The target is the methylated-DNA--protein-cysteine methyltransferase from Sutterellaceae.

Target sequence: MEEKSVVTMTYQTPCGELLLGTTSGALIQADWVAGWHEATVRARLNRYLGNPVFESGTDPVLEETASQLDDYFAGKRKSFDLPLRFLGTEFQTAVWDSLRKIPFGRVTTYGEIAEAIGKPKAMRAVGIAVGENPFSIIVPCHRVVGRDGSLTGYGGGFDAKRYLLNLEGIRLPSAVQQEFRF

Starting minibinder: MTLVKRIKALIEPFKNDPDAAKGYNKFMKVVGDDDDMEDEYAWLILLAITTSLPGPKGYAAFKKVLDEVQ

Predicted complex (target, then binder):
Amino acid sequence: MEEKSVVTMTYQTPCGELLLGTTSGALIQADWVAGWHEATVRARLNRYLGNPVFESGTDPVLEETASQLDDYFAGKRKSFDLPLRFLGTEFQTAVWDSLRKIPFGRVTTYGEIAEAIGKPKAMRAVGIAVGENPFSIIVPCHRVVGRDGSLTGYGGGFDAKRYLLNLEGIRLPSAVQQEFRF
Amino acid sequence: MTLVKRIKALIEPFKNDPDAAKGYNKFMKVVGDDDDMEDEYAWLILLAITTSLPGPKGYAAFKKVLDEVQ
């Protein structure tokens, strides 16, 4: 499907800057500026949307997204109600849908996600898909941790992941020795 | 021969290809020495890596492998 344009807006958080993007009344991007997956996210959007034009601006969905993120960082909101459009494979979408079900203040493992989507042995493929999450914070991939409670890879880096988990009242053992990228 | 081994053979030429080397390195890192992995999971890993590639030439190279082993 081809789209004519994606409207983007940056959003500053205490643990990094997000690029928010909308097309046709739906949020299609909320990813870390200068994060590990920035180029990958752009390439996937170009493939699915037919090389759209990306233009800085705002619209009602971007404004509502920023408002809900404000409330999240202020401790007033624990879940998001936004018109998300997942642009990915069937497998990716299943993984990302499973991430949406992880409650605020709770964590899960890659193995538990693999079980939840009916593919209990697909943990490595799940790990890659979790790393490709198009909606940082809003779809809570930061809530996925190692079975021993260790921090694993995160597109915004370990400091951002630790910040978000701490905001949600989750304390984990130190994982500064572990860094994992896909 | 397992699908993992077949994929490793098909992507070996990508090792020194500046457009595809990132995908090669990522596949080899994720799979490691698990040459006996079940074919379904090897295919899912290849799919996930292919869709994660940022450059169009690297994507096209891996897409060709993905289609060939399907």
């Amino acid at each position: 499907m081809e789209e004519k344009s994606v409207v983007t807006m940056t959003y500053q958080t205490p643990c990094g800057e997000l690029l928010l993007g909308t097309t046709s009344g739906a949020l299609i991007q909320a990813d870390w500026v200068a994060g590990w997956h920035e180029a990958t996210v752009r390439a996937r959007l170009n493939r699915y949307l037919g090389n759209p034009v990306f233009e800085s601006g705002t619209d009602p969905v971007l404004e509502e997204t920023a408002s809900q993120l404000d409330d999240y960082f202020a401790g007033k909101r624990k879940s998001f109600d936004l018109p998300l459009r997942f642009l990915g494979t069937e497998f990716q979408t299943a993984v990302w849908d499973s991430l949406r079900k992880i409650p605020f203040g709770r964590v899960t493992t890659y193995g538990e996600i693999a079980e939840a989507i009916g593919k209990p042995k697909a943990m490595r493929a799940v790990g890659i898909a979790v790393g490709e999450n198009p909606f940082s914070i809003i779809v809570p991939c930061h809530r996925v941790v190692g079975r021993d409670g260790s921090l694993t890879g995160y597109g915004g880096g370990f400091d951002a992941k630790r910040y978000l988990l701490n905001l949600e009242g989750i304390r984990l053992p130190s994982a500064v020795q572990q860094e994992f990228r896909f | 021969m397992t699908l993992v081994k077949r994929i490793k053979a098909l992507i070996e030429p990508f090792k020194n290809d500046p457009d595809a080397a990132k995908g090669y390195n990522k596949f080899m890192k994720v799979v490691g020495d698990d040459d006996d992995m079940e074919d379904e999971y090897a295919w899912l890993i290849l799919l996930a890596i292919t869709t994660s590639l940022p450059g169009p030439k690297g994507y096209a190279a891996f897409k060709k492998v993905l289609d060939e082993v399907q």

All structures and binding outcomes described here come from computational prediction, and none has been measured.

## Trial 1: position 34

The first change is aspartate 34 to tyrosine, in a binder loop where the aspartate forms a salt bridge with the target's Arg124. Predicted affinity decreases sharply, and the variant has no reliable placement on the target. A neutral ring cannot replace the charge pairing, which probably helps anchor this loop. The starting sequence remains the working design.

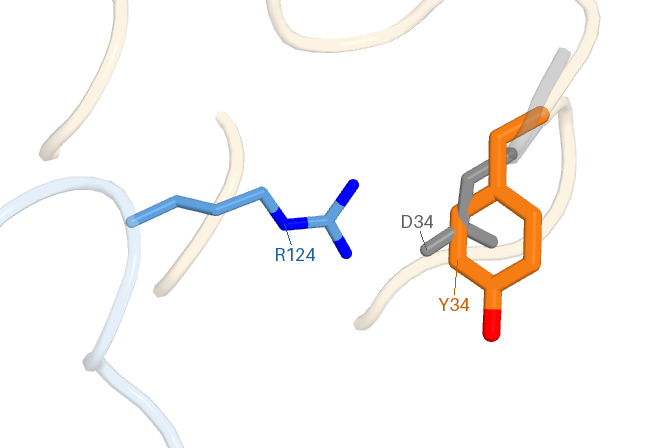
Aspartate 34 to tyrosine, overlaid on the earlier pose near Arg124, with the old side chain gray, the new one orange and target residues blue. Each close-up shows one of several predicted models, with close polar atoms joined by dashes; a bond that most other predictions lack is treated as absent in the text.

## Trial 2: position 45

Isoleucine 45, which lies against the target's Arg124 and Ala125 from the binder's third helix, is changed to leucine. Predicted binding is reduced, and the complex becomes uncertain. The two side chains are equally large and similarly hydrophobic, so the position of the branch may matter to the fit. Isoleucine stays.

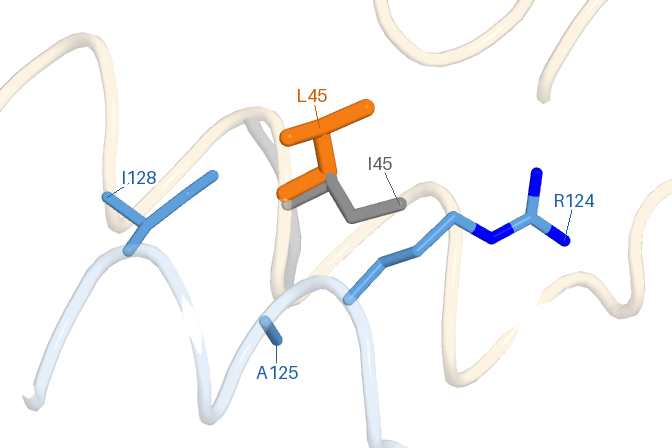
Isoleucine 45 to leucine, overlaid on the earlier pose beside target Arg124, Ala125 and Ile128.

## Trial 3: positions 26 and 44

Lysine 26 to isoleucine in helix 2 is paired with leucine 44 to lysine in helix 3. The original residues each rest on a target phenylalanine, Phe182 and Phe91 respectively. The pair is disfavored by the calculation and dropped, with no dependable binding mode emerging. A positive charge at 44 may suit neither Phe91 nor the target's nearby Lys119, although the change at 26 could also be responsible.

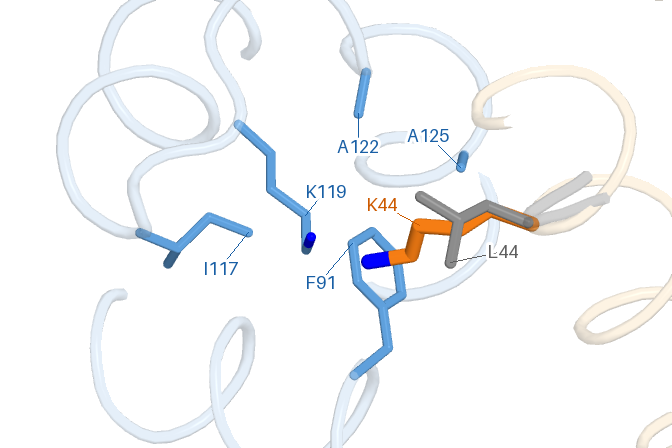
Leucine 44 to lysine, superposed on the earlier pose among target Phe91, Ile117, Lys119, Ala122 and Ala125.

## Trial 4: positions 31 and 53

Here the changes are valine 31 to glutamate and leucine 53 to lysine. The valine, in helix 2, only grazes the target's Arg124, while the leucine, in the loop after helix 3, makes a backbone hydrogen bond to target Arg47. Together they are predicted to be strongly deleterious, leaving the binder's position unresolved, and neither is kept. Both replace a hydrophobic group with a charge, and the lysine may be repelled by this arginine-rich stretch of the target.

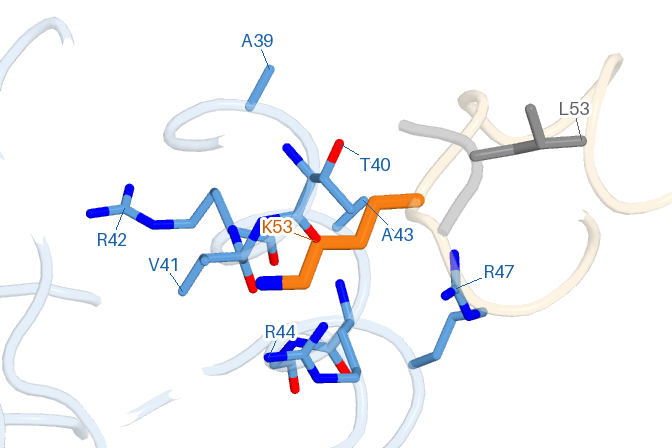
Leucine 53 to lysine, overlaid on the earlier pose along target residues Ala39 through Leu45 and Arg47.

## Trial 5: positions 48 and 51

This trial changes alanine 48 to threonine and threonine 51 to asparagine, both in helix 3. Ala48 touches the target's Ile128, and Thr51 hydrogen-bonds to target Gln92 and, through a backbone bond, to Arg47. Predicted affinity increases substantially, and this becomes the working design.

Thr48 keeps the Ile128 contact and reaches the target's Ala129 too. Asn51 retains both hydrogen bonds while adding packing against target Thr89 and Gln92. Modestly longer side chains seem to fill spare room without sacrificing existing interactions, though the gain cannot be assigned to either alone.

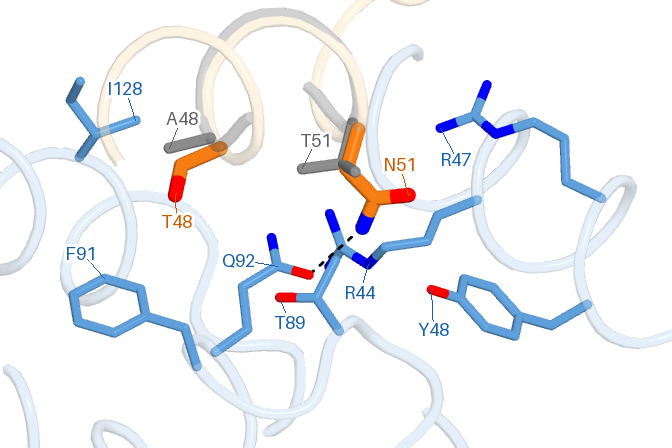
Alanine 48 to threonine and threonine 51 to asparagine, with target Arg44, Arg47, Tyr48, Thr89, Phe91, Gln92 and Ile128.

## Trial 6: position 49

Next comes isoleucine 49 to threonine, at a helix 3 position that leans on the target's Ile128. The change is predicted to impair binding severely, and no convincing complex forms. Threonine keeps the branched shape but is smaller and more polar, which probably weakens the hydrophobic contact. The working design keeps its isoleucine.

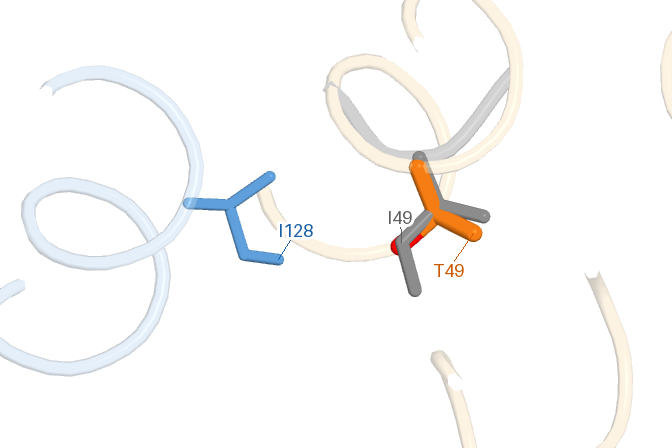
Isoleucine 49 to threonine, next to target Ile128.

## Trial 7: positions 47 and 51

Leucine 47 to isoleucine accompanies asparagine 51 to arginine. Both original residues contact the target's Thr89 from helix 3, and the asparagine also has its bonds to Gln92 and Arg47. Predicted binding is greatly reduced, with no trustworthy pose, so both changes are discarded. Arginine may be too long for the site and brings like charge toward target Arg47, but the altered branching at binder position 47 may contribute.

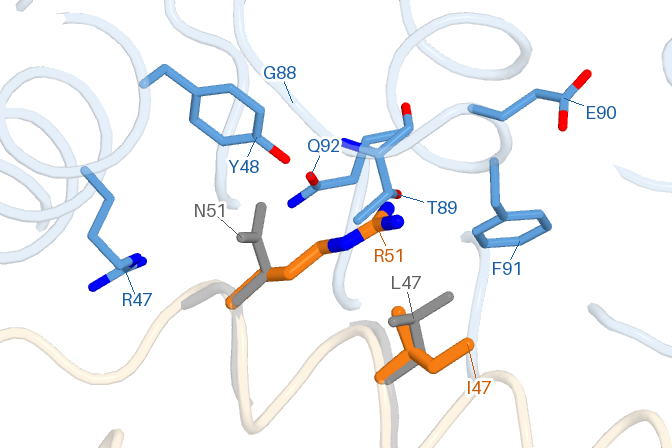
Leucine 47 to isoleucine and asparagine 51 to arginine, overlaid on the earlier pose near target Arg47, Tyr48 and Gly88 through Gln92.

## Trial 8: position 49

Isoleucine 49, the helix 3 partner of target Ile128, is now changed to glutamate. The calculation strongly disfavors this and cannot settle on a placement. A carboxylate against a hydrocarbon side chain would probably shed water with little in return. As with threonine, the result suggests a need for a nonpolar residue, and isoleucine is retained.

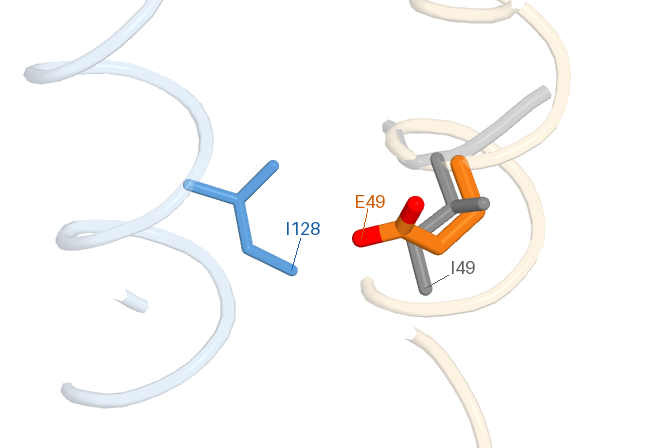
Isoleucine 49 to glutamate, superposed on the earlier pose beside target Ile128.

## Trial 9: positions 30 and 51

Valine 30 to glutamate is combined with asparagine 51 to tyrosine. From helix 2, the valine packs against the target's Arg124 and Ile128 and has a backbone hydrogen bond to that arginine, while the asparagine engages target Arg47, Thr89 and Gln92. Predicted affinity decreases steeply, the binding mode is unclear, and the pair is set aside. Either a charge beside Ile128 or a bulky ring at 51 could account for it.

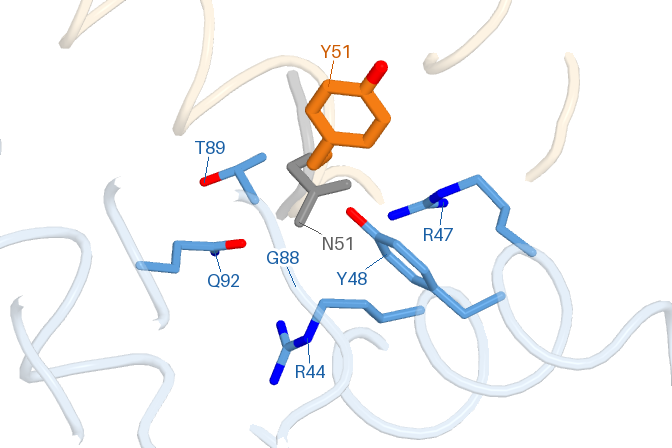
Asparagine 51 to tyrosine, overlaid on the earlier pose with target Arg44, Arg47, Tyr48, Gly88, Thr89 and Gln92.

## Trial 10: positions 26 and 38

The changes are lysine 26 to leucine and glutamate 38 to tryptophan. In the working design, this lysine hydrogen-bonds to the backbone of the target's Phe182, and the glutamate, in the loop before helix 3, forms a salt bridge with target Lys121. The combination is predicted to be highly deleterious and yields no reliable complex. Neither replacement can reproduce the original polar interaction, so either loss may matter. Neither is carried forward.

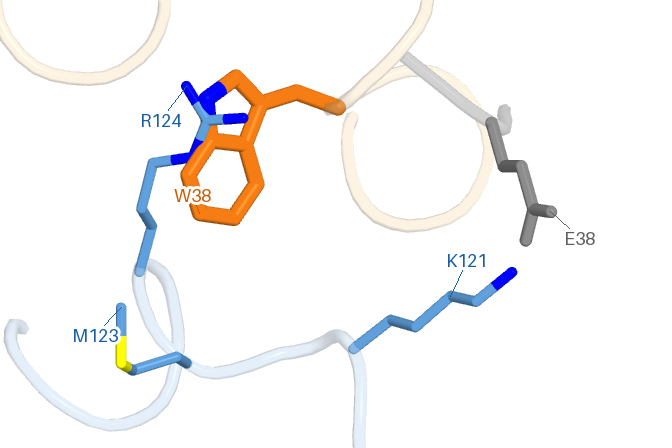
Glutamate 38 to tryptophan, overlaid on the earlier pose near target Lys121, Met123 and Arg124.

## Trial 11: positions 41 and 52

Tyrosine 41 to tryptophan and serine 52 to tryptophan alter opposite ends of helix 3. The tyrosine lies against the target's Lys121 and Ala122, and the serine against its Glu132. Predicted binding is much reduced, and the binder is no longer placed with confidence. Added bulk at either end could stop the helix from seating, particularly where a small serine stood. The working design stands.

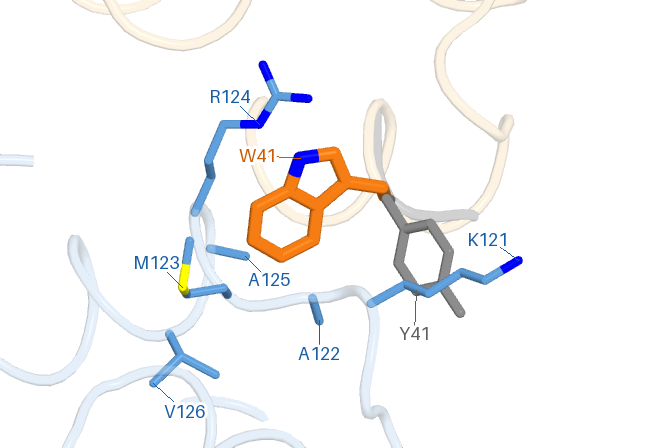
Tyrosine 41 to tryptophan, superposed on the earlier pose along target residues Lys121 through Val126.

## Trial 12: position 34

Aspartate 34, still paired with the target's Arg124 from its loop, is changed to tryptophan. This is predicted to impair binding heavily, and the pose is uncertain. Aromatic rings can stack on arginine, but neither tyrosine nor tryptophan compensates here, which suggests that the negative charge or compact size matters. Aspartate stays.

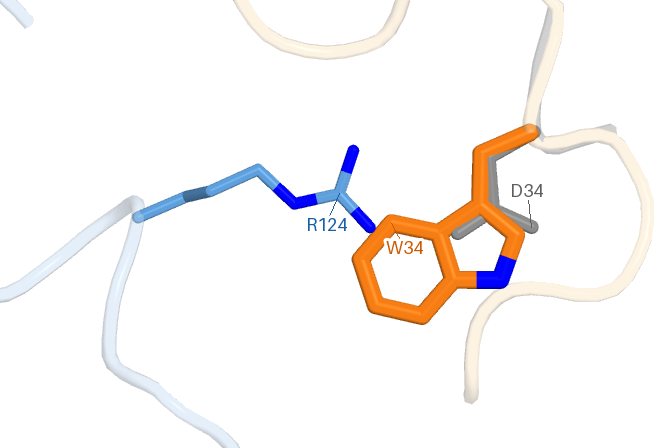
Aspartate 34 to tryptophan, overlaid on the earlier pose beside target Arg124.

## Trial 13: position 44

Leucine 44 to methionine alters a helix 3 residue that now touches both Phe91 and Lys119 of the target. Predicted affinity decreases markedly, without a dependable complex, and leucine is kept. Methionine is also hydrophobic, so that property alone appears insufficient. Like the lysine tried earlier, it is flexible and unbranched, and may fill this space less well.

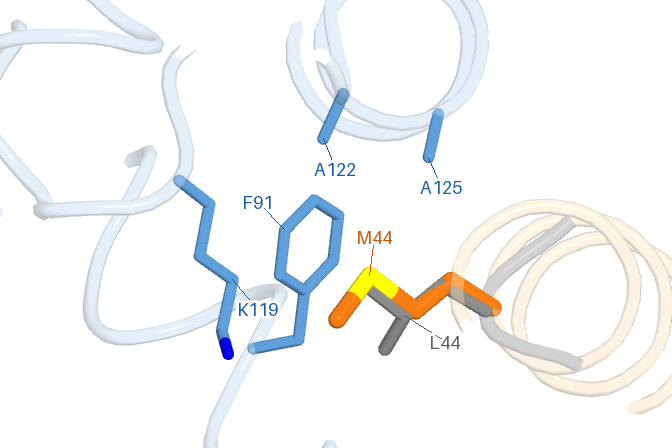
Leucine 44 to methionine, among target Phe91, Lys119, Ala122 and Ala125.

## Trial 14: position 38

Glutamate 38, the loop residue salt-bridged to the target's Lys121, is changed to tyrosine. The change is strongly disfavored by the calculation and is not kept. The tyrosine only brushes Lys121, and a new contact between binder Ile49 and target Phe182 does not make up the difference. Losing the ion pair is the likely cause, consistent with the earlier variant carrying tryptophan here.

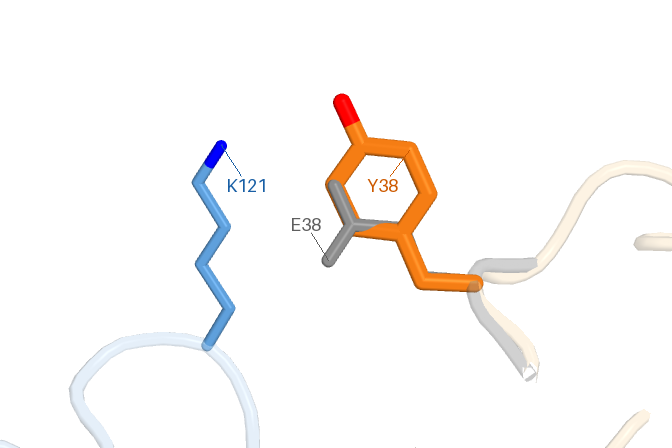
Glutamate 38 to tyrosine, next to target Lys121.

## Trial 15: position 45

Isoleucine 45, which sits on the target's Ala125 in the working design, is changed to threonine. Predicted binding is reduced by a wide margin, no clear pose emerges, and isoleucine remains. Leucine preserved the hydrophobic bulk and threonine preserves the branch near the backbone, so this helix 3 position seems to need both.

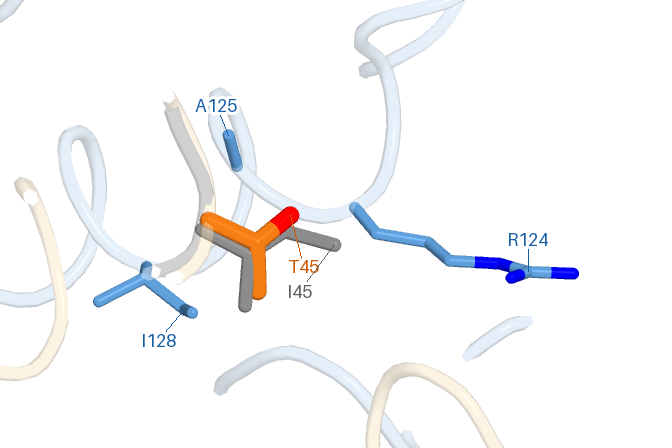
Isoleucine 45 to threonine, with target Arg124, Ala125 and Ile128.

## Trial 16: position 41

Tyrosine 41 to glutamate replaces the ring that rests on the target's Lys121 and Ala122 near the start of helix 3. The change is predicted to be strongly beneficial and enters the working design.

Glu41 packs against target Ala122 and Arg124, hydrogen-bonds to the backbone of Met123 and Arg124, and forms a salt bridge with Arg124. Elsewhere in the binder, Glu38 gains packing against target Lys121, while Val31 loses a backbone hydrogen bond to Arg124. The glutamate probably caps the target helix that begins here, where exposed backbone NH groups and the arginine both suit a carboxylate. Neither tyrosine nor tryptophan offers that combination.

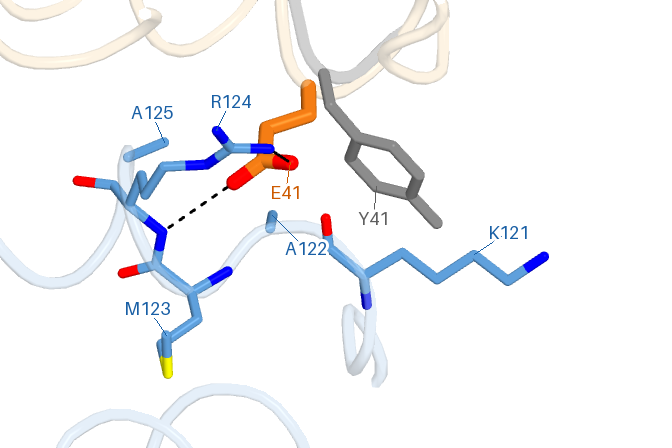
Tyrosine 41 to glutamate, with target Lys121, Ala122, Met123, Arg124 and Ala125.

## What the target wants

The best design carries tyrosine 41 to glutamate, alanine 48 to threonine and threonine 51 to asparagine. Its predicted binding is greatly improved over the start, and its interface is modelled with confidence.

Final minibinder: MTLVKRIKALIEPFKNDPDAAKGYNKFMKVVGDDDDMEDEEAWLILLTITNSLPGPKGYAAFKKVLDEVQ

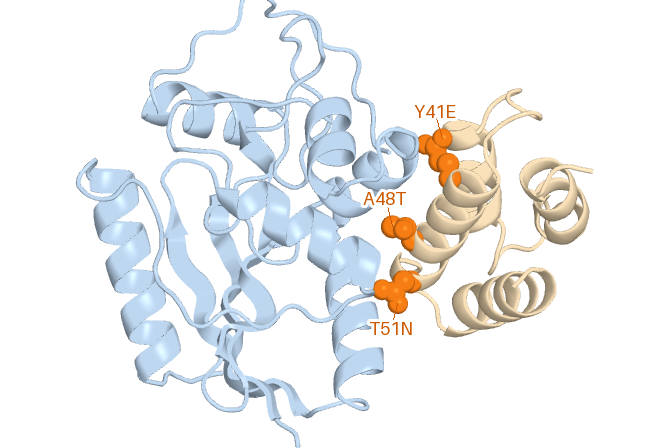
The final complex, with the target pale blue, the binder pale orange and side chains that differ from the start as orange spheres.

The predictions favor acidic side chains facing the target's basic patch: binder Asp34 and Glu41 with Arg124, and Glu38 with Lys121. Binder Glu40 also pairs with target Lys119, though it was never varied.

Beside that patch, they favor closely fitted aliphatic residues: binder Leu44 on target Phe91, Ile45 on Ala125, and Ile49 on Ile128. Compact polar residues suit binder positions 48 and 51, where threonine and asparagine, favored as a pair, reach target Ala129 and Gln92. Binder Lys26, Val30, Leu47, Ser52 and Leu53 also make contacts, but were changed only in pairs, so their individual requirements are less certain.

The calculations argue against aromatic replacements for the acids, polar residues at binder positions 45 and 49, and even conservative swaps at 44 and 45. More tentatively, they disfavor bulky side chains at 51 and 52 and added positive charge near the target's Arg47.